Scientist: The target is the DNA-binding protein WhiA from a Clostridiales bacterium.

Target sequence: MAAMGIMEARLEKELNNKVNRRCNCDDANTSKVVEAAQEQLGVIRRLRELGMLDSLPDKLRQAALAREENPSASLSELAAMMEPPITKPAMNNRMKKLTELAKEAIQ

Starting minibinder sequence: MSEEEAEEIEREAFRLVIRAKGILLLLADEEEAGEEAIEEAERLNRESARLLRRLPEDRQSPRIKRLIEENREVAEEIRRARQ

The predicted pose of the binder on its target:
């Protein structure tokens, strides 16, 4: 009984540390990352609806397809998927270009 | 000219100008470089404009007229990229 209680207390402490880490993590940064990914997906799906994906230059099309196929991936993970791999800032710039093209096509 | 031919011309002209605009965005961020990229964007935009000129005025919907204006804007951007 006592040995089982110690193991449960250690497990509970580990779970609490994970919860505290999540709560103490920068919630604003986490929310911004999720919002950015959702915005990117919305832009890319709009580009697909407009028939624009097949027309994009290869670097932009590759980035768009990678995000569409990996909705929850970080920009760092998406950047690593490129051929050749690129940096996180470069992937972010490609996402901004996709947004720009989508806005211009609508107008 | 048939309705189907006009719709195909519009779709192809749209694809060409979108690709040209994508190249120009990559050039602006230096992810693409060199005169070859500028020349390709210019070629695509000129071909888009050439296709749209085949459409008689009664086939120039508001969407077609907007594409013609986009061709002019892209040509201006290409001129600026060469300066």

Colleague: All structures and binding effects here are predictions from scoring modelled interfaces, not measurements.

Scientist: What does mutating glutamate 31 to asparagine do in the binder's loop?

Colleague: Computed binding goes down. Glu31 forms salt bridges with target Arg94 and Lys97, and its backbone hydrogen-bonds to target Lys59. Asn31 holds no lasting contact. Binder Glu30 picks up bridges to Lys59 and Arg94, apparently without making up the loss.

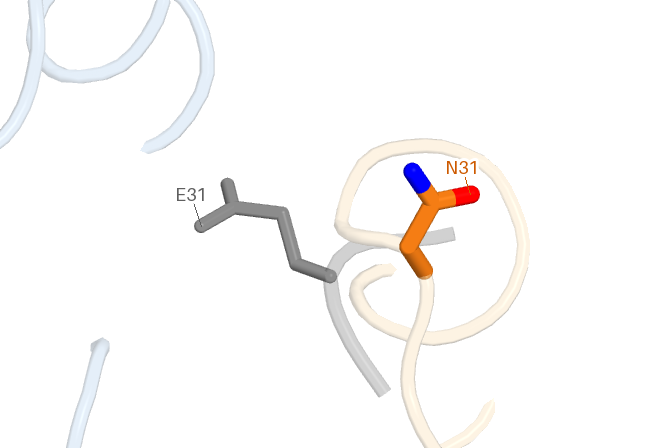
Glutamate 31 to asparagine, with the old binder overlaid on the new pose: old side chain gray, new orange, and target residues, blue elsewhere, too distant to draw. Dashes in these pictures mark polar contacts in a single prediction; the description keeps to bonds found in a majority of the models.

Scientist: And arginine 15 to asparagine, lysine 21 to histidine and leucine 25 to asparagine, in helix 1?

Colleague: Predicted binding is greatly reduced, and no reliable pose emerges. In the reference, our best design so far, Arg15 grazes target Ser55, Lys21 pairs with target Glu104, and Leu25 lies against target Lys97, Glu100 and Leu101. Losing both charge pairing and hydrophobic packing may be responsible.

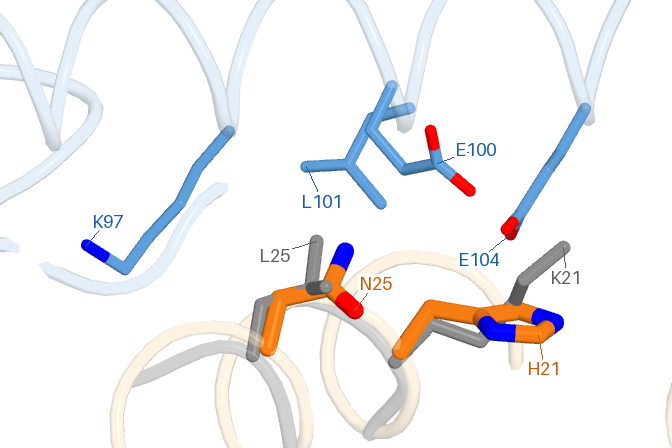
Leucine 25 to asparagine and lysine 21 to histidine, overlaid on the reference pose beside target Lys97, Glu100, Leu101 and Glu104.

Scientist: What about leucine 26 to glutamine, on the same helix?

Colleague: It is computed to be very unfavorable. Leu26 nestles among target Pro57, Lys59, Leu60 and Lys97, whereas the mutant cannot be placed confidently. Proline, leucine and the lysines' hydrocarbon stems offer a greasy surface, which probably suits a polar amide poorly.

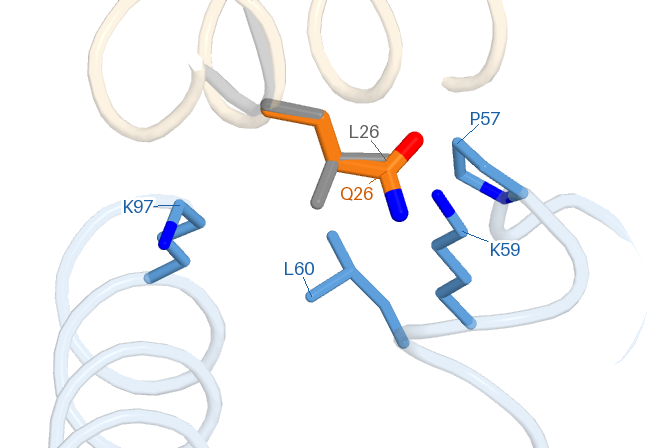
Leucine 26 to glutamine, overlaid on the reference pose beside target Pro57, Lys59, Leu60 and Lys97.

Scientist: How does arginine 19 to isoleucine fare, also in helix 1?

Colleague: It is far inferior by the score. Both residues touch target Ser55, but only arginine hydrogen-bonds to the backbone of target Leu56. That bond, impossible for isoleucine's side chain, seems important; a new one from binder Arg15 to Ser55 does not compensate.

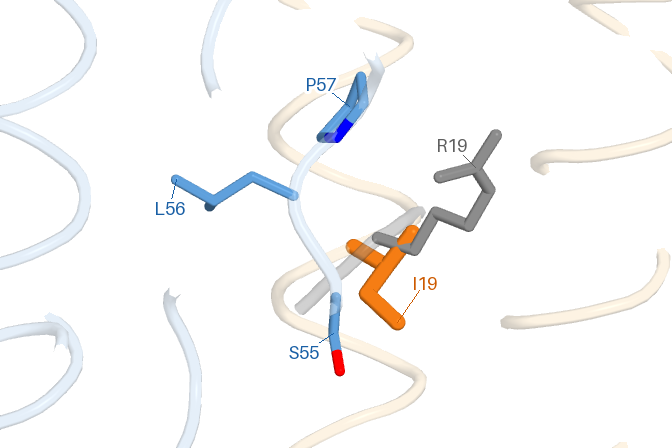
Arginine 19 to isoleucine, with target Ser55, Leu56 and Pro57.

Scientist: Arginine 15 to lysine with leucine 26 to tyrosine?

Colleague: Computed binding goes down sharply, leaving no trustworthy pose. Tyrosine may be too bulky for Leu26's place against target Pro57 and Leu60, although this design does not separate the mutations.

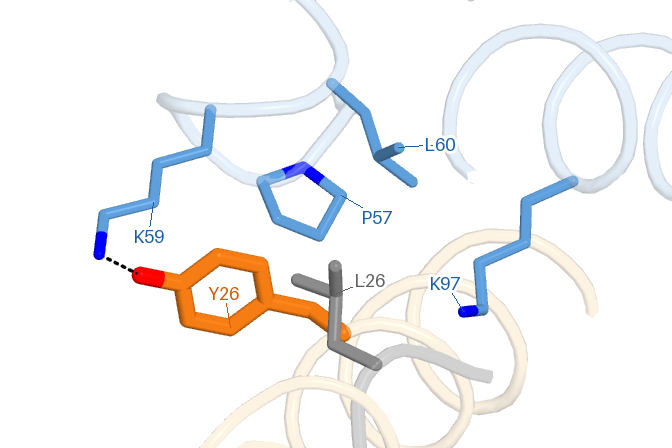
Leucine 26 to tyrosine, with target Pro57, Lys59, Leu60 and Lys97.

Scientist: Take alanine 6 to glutamate and lysine 21 to isoleucine in helix 1, plus lysine 65 to arginine in helix 3.

Colleague: That is predicted to be deleterious. Ile21 trades the salt bridge with target Glu104 for packing against target Leu101, and binder Glu31 loses its bridge to target Lys97. Positions 6 and 65 stay off the interface, so lost charge pairing is the likelier cause.

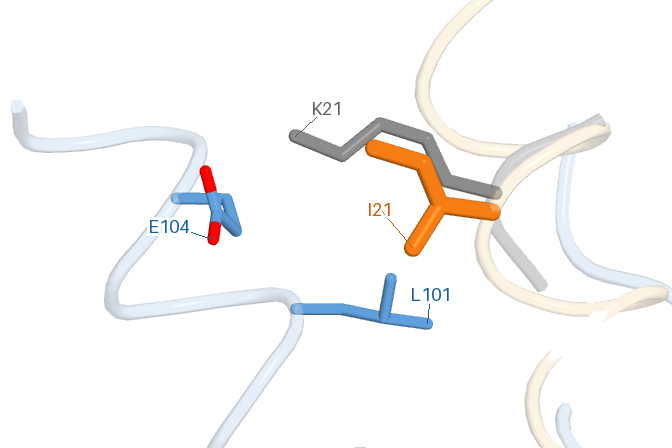
Lysine 21 to isoleucine, with target Leu101 and Glu104.

Scientist: What of leucine 26 to aspartate with aspartate 29 to glycine, late in helix 1?

Colleague: Predicted binding is severely reduced, and the binder's placement is uncertain. The pair puts a charge at Leu26's hydrophobic site and removes Asp29's salt bridge to target Lys97. Glycine may also loosen the helix.

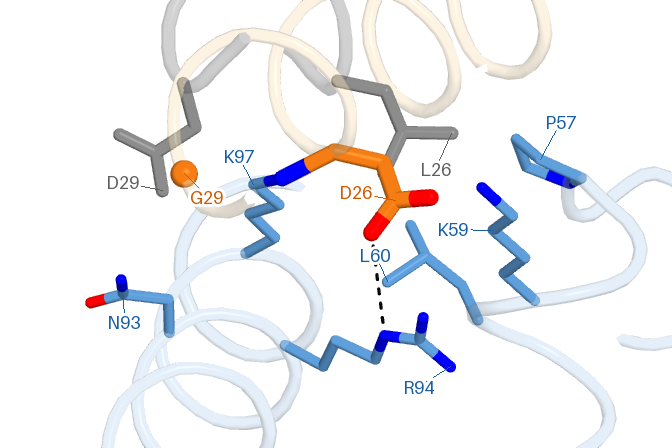
Leucine 26 to aspartate and aspartate 29 to glycine, with target Pro57, Leu60, Arg94 and Lys97.

Scientist: Phenylalanine 14 to methionine, glycine 22 to phenylalanine and leucine 26 to tryptophan, all along helix 1?

Colleague: Together they are computed to be highly unfavorable, with no dependable pose. In the reference, Phe14 rests on target Met52, and Gly22 skims target Pro57, Leu60 and Leu101. Large rings at 22 and 26 could hold the helix away from that surface.

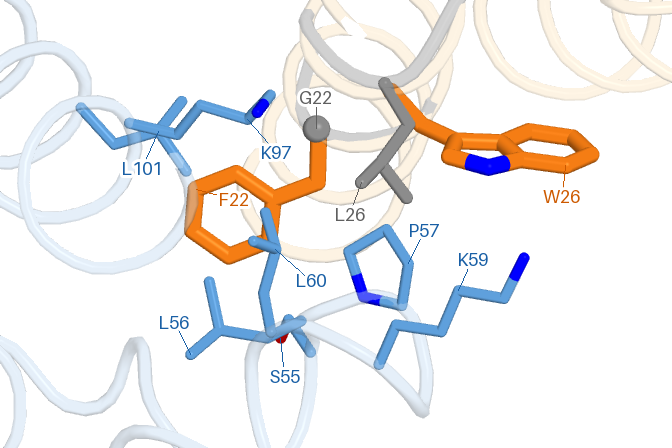
Leucine 26 to tryptophan and glycine 22 to phenylalanine, overlaid on the reference pose beside target Pro57, Leu60, Lys97 and Leu101.

Scientist: And glutamate 7 to aspartate with arginine 15 to lysine, on that helix?

Colleague: Predicted binding is improved, and this becomes the reference. Where Arg15 only brushes target Ser55, Lys15 settles against target Met52. Position 7 makes no stable contact either way, so the new packing is a plausible but unisolated cause. The gain comes despite binder Arg19 nearing the similarly charged target Arg61.

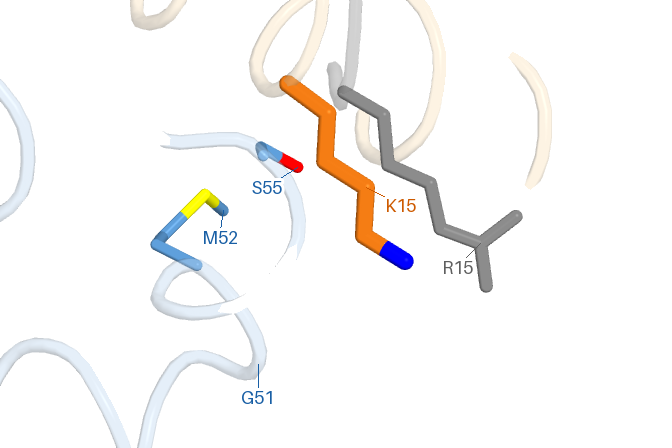
Arginine 15 to lysine, with target Gly51, Met52 and Ser55.

Scientist: What happens with arginine 19 to glutamine, glycine 22 to phenylalanine and, in the loop, glutamate 32 to leucine?

Colleague: Computed binding goes down steeply, with no credible pose. Arg19's hydrogen bonds to the target backbone at Ser55 and Leu56 are at stake, as is Glu32's salt bridge to target Lys59. Phe22 may again crowd the interface.

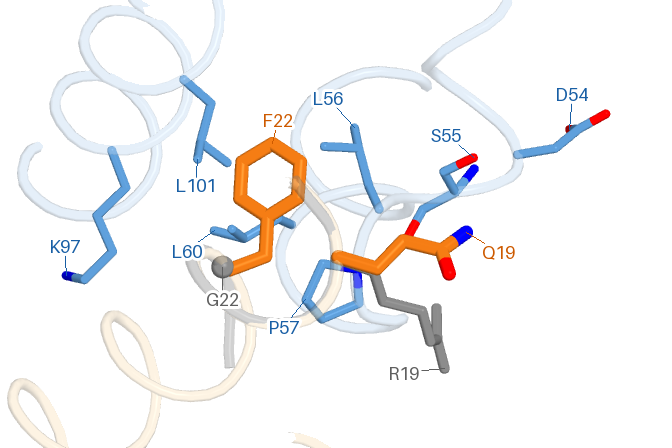
Arginine 19 to glutamine and glycine 22 to phenylalanine, overlaid on the reference pose beside target Ser55, Leu56, Pro57 and Leu60.

Scientist: Consider glutamate 31 to arginine, glutamate 32 to valine and, in helix 3, glutamate 70 to aspartate.

Colleague: By the score, that design is far inferior. The pose changes, and the loop gives up target Lys59, Arg94 and Lys97, probably because this positive patch prefers acidic partners. Position 70 moves from near target Glu104 to contact target Met52 and Ser55.

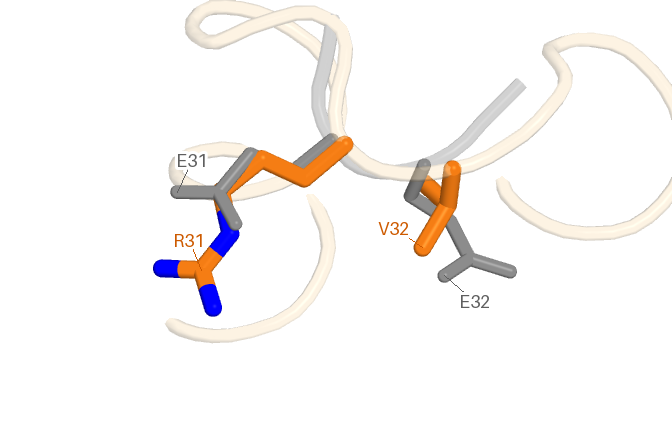
Glutamate 31 to arginine and glutamate 32 to valine, with the old binder overlaid on the new pose and no target residue near enough to draw.

Scientist: Phenylalanine 14 to tyrosine, isoleucine 18 to alanine and glutamate 70 to isoleucine?

Colleague: The combination is predicted to be roughly neutral, so the reference stays. Tyr14 keeps target Met52 and Ala105 and adds a hydrogen bond to Ala105's backbone. Position 18, in helix 1, shifts from target Leu101 to Met52, and Ile70 removes a negative charge near target Glu104. However, binder Ile23 loses target Pro57 and binder Glu32 loses target Lys59, so gains and losses may cancel.

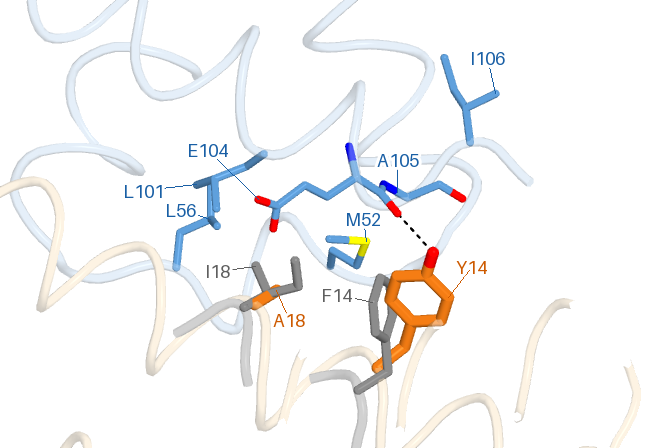
Phenylalanine 14 to tyrosine and isoleucine 18 to alanine, with target Met52, Leu101, Glu104 and Ala105.

Scientist: How about isoleucine 23 to threonine and leucine 26 to phenylalanine in helix 1, with arginine 66 to valine in helix 3?

Colleague: They are predicted to be strongly deleterious, and the pose is unresolved. Ile23 and Leu26 both cover target Pro57 in the reference, while Arg66 hydrogen-bonds to the backbone of target Gln107. Disturbing any of these could contribute.

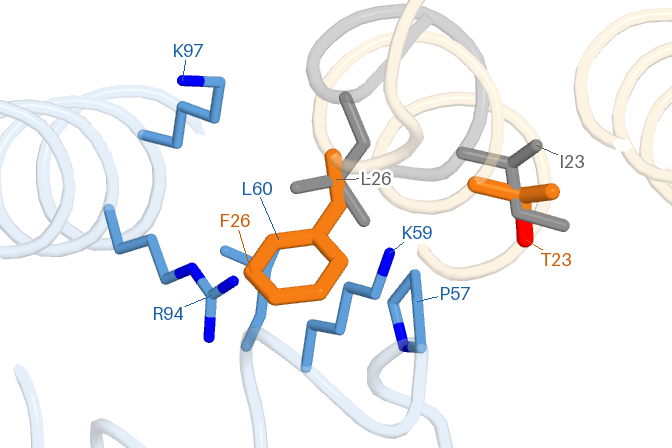
Leucine 26 to phenylalanine and isoleucine 23 to threonine, overlaid on the reference pose beside target Pro57, Lys59, Leu60 and Lys97.

Scientist: Leucine 26 to glycine alone?

Colleague: Predicted binding is drastically reduced, without a reliable pose. Glycine has no side chain to fill the space by target Pro57, Leu60 and Lys97, and its flexibility may weaken the helix.

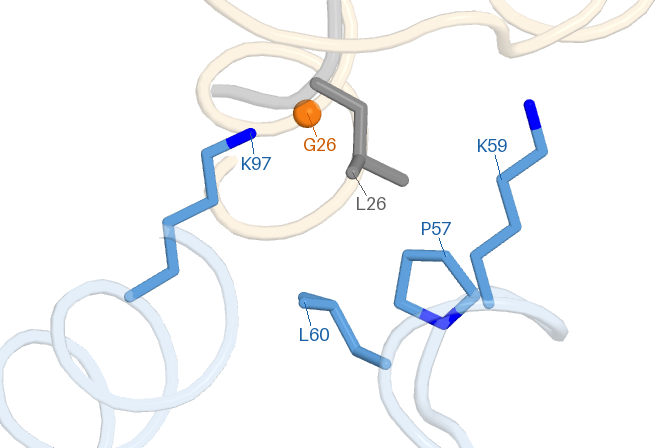
Leucine 26 to glycine, with target Pro57, Lys59, Leu60 and Lys97.

Scientist: And glycine 22 to alanine, leucine 26 to aspartate and glutamate 31 to aspartate?

Colleague: This set is computed to be very unfavorable, and no convincing placement emerges. Losing Leu26's packing could suffice, given the single mutations there. Ala22 also adds bulk near target Leu60, and the shorter Asp31 may struggle to reach target Arg94 and Lys97.

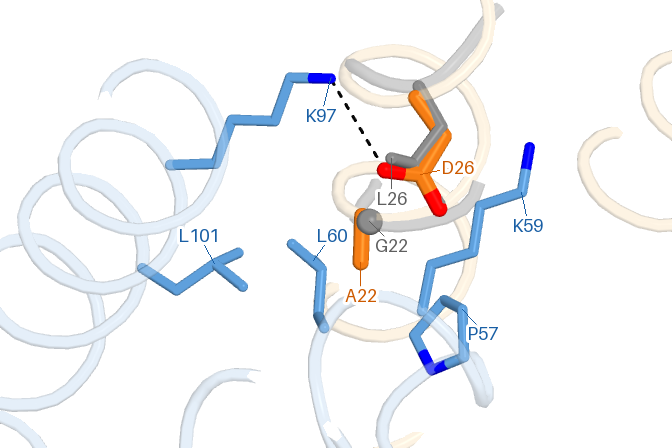
Leucine 26 to aspartate and glycine 22 to alanine, with target Pro57, Leu60, Lys97 and Leu101.

Scientist: What does phenylalanine 14 to histidine do?

Colleague: Computed binding goes up, and the mutation joins the reference. Like Phe14, His14 lies against target Met52 and Ala105, but it also hydrogen-bonds to the backbone of target Glu104. Binder Ile18 gains contact with Ala105 too. A compact ring that can both pack and hydrogen-bond seems to suit this spot.

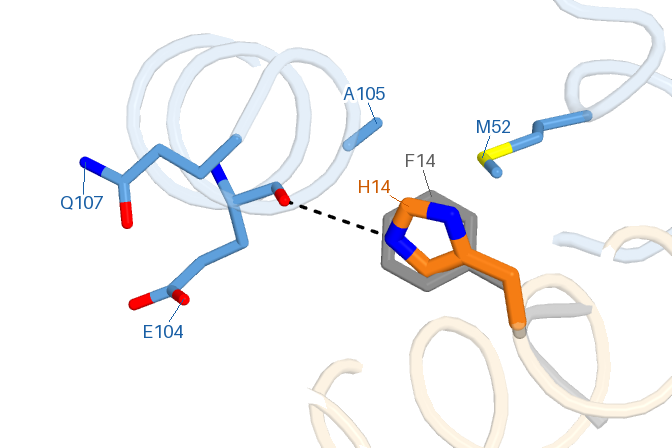
Phenylalanine 14 to histidine, with target Met52, Glu104, Ala105 and Gln107.

Scientist: Arginine 63 to lysine, glutamate 70 to arginine and valine 74 to isoleucine, all in helix 3?

Colleague: That design is superior by the score and becomes the reference. Arg70 turns a like-charge encounter with target Glu104 into a salt bridge. Binder Lys21 leaves Glu104 for target Leu101, which binder Ile18 releases. Position 63 still just grazes target Gln107, and 74 stays off the interface, so the charge reversal is the likeliest cause, though it is not tested alone.

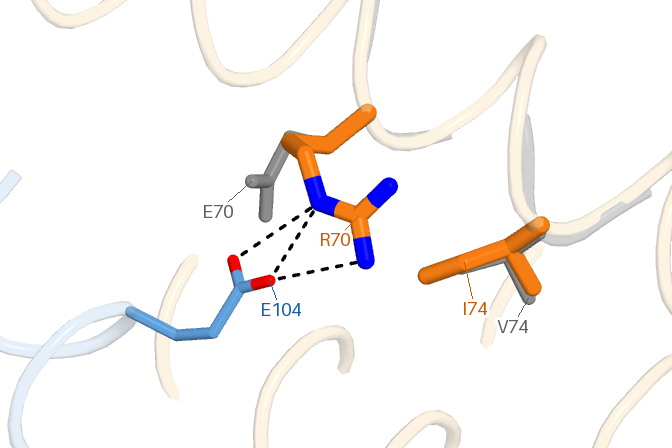
Glutamate 70 to arginine and valine 74 to isoleucine, with target Glu104.

Scientist: Which design comes out best overall?

Colleague: That one, carrying Asp7, His14, Lys15, Lys63, Arg70 and Ile74. Its predicted binding is greatly improved over the start, and its interface is modelled with confidence.

Final sequence: MSEEEADEIEREAHKLVIRAKGILLLLADEEEAGEEAIEEAERLNRESARLLRRLPEDRQSPKIKRLIERNREIAEEIRRARQ

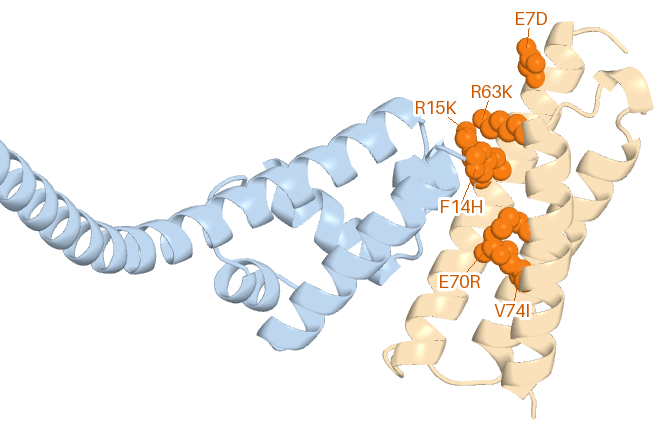
The final complex, with the target pale blue, the binder pale orange and side chains that differ from the start as orange spheres.

Scientist: So what does this target want from a binder?

Colleague: The predictions favor a helix that lays aliphatic side chains, Ile23, Leu25 and especially Leu26, across target Pro57, Leu60, Lys97 and Leu101. On one side, the binder's acidic Asp29, Glu31 and Glu32 meet target Lys59, Arg94 and Lys97. On the other, binder His14, Lys15 and Ile18 gather around target Met52, while His14 and Arg19 donate hydrogen bonds to the target backbone. Target Glu104 appears to prefer a positive partner, from binder position 21 or 70.

They disfavor replacing Leu26, making position 19 hydrophobic and stripping the loop of its acids. Bulky rings at 22 and 26 also look worth avoiding, although that evidence comes only from combined mutations.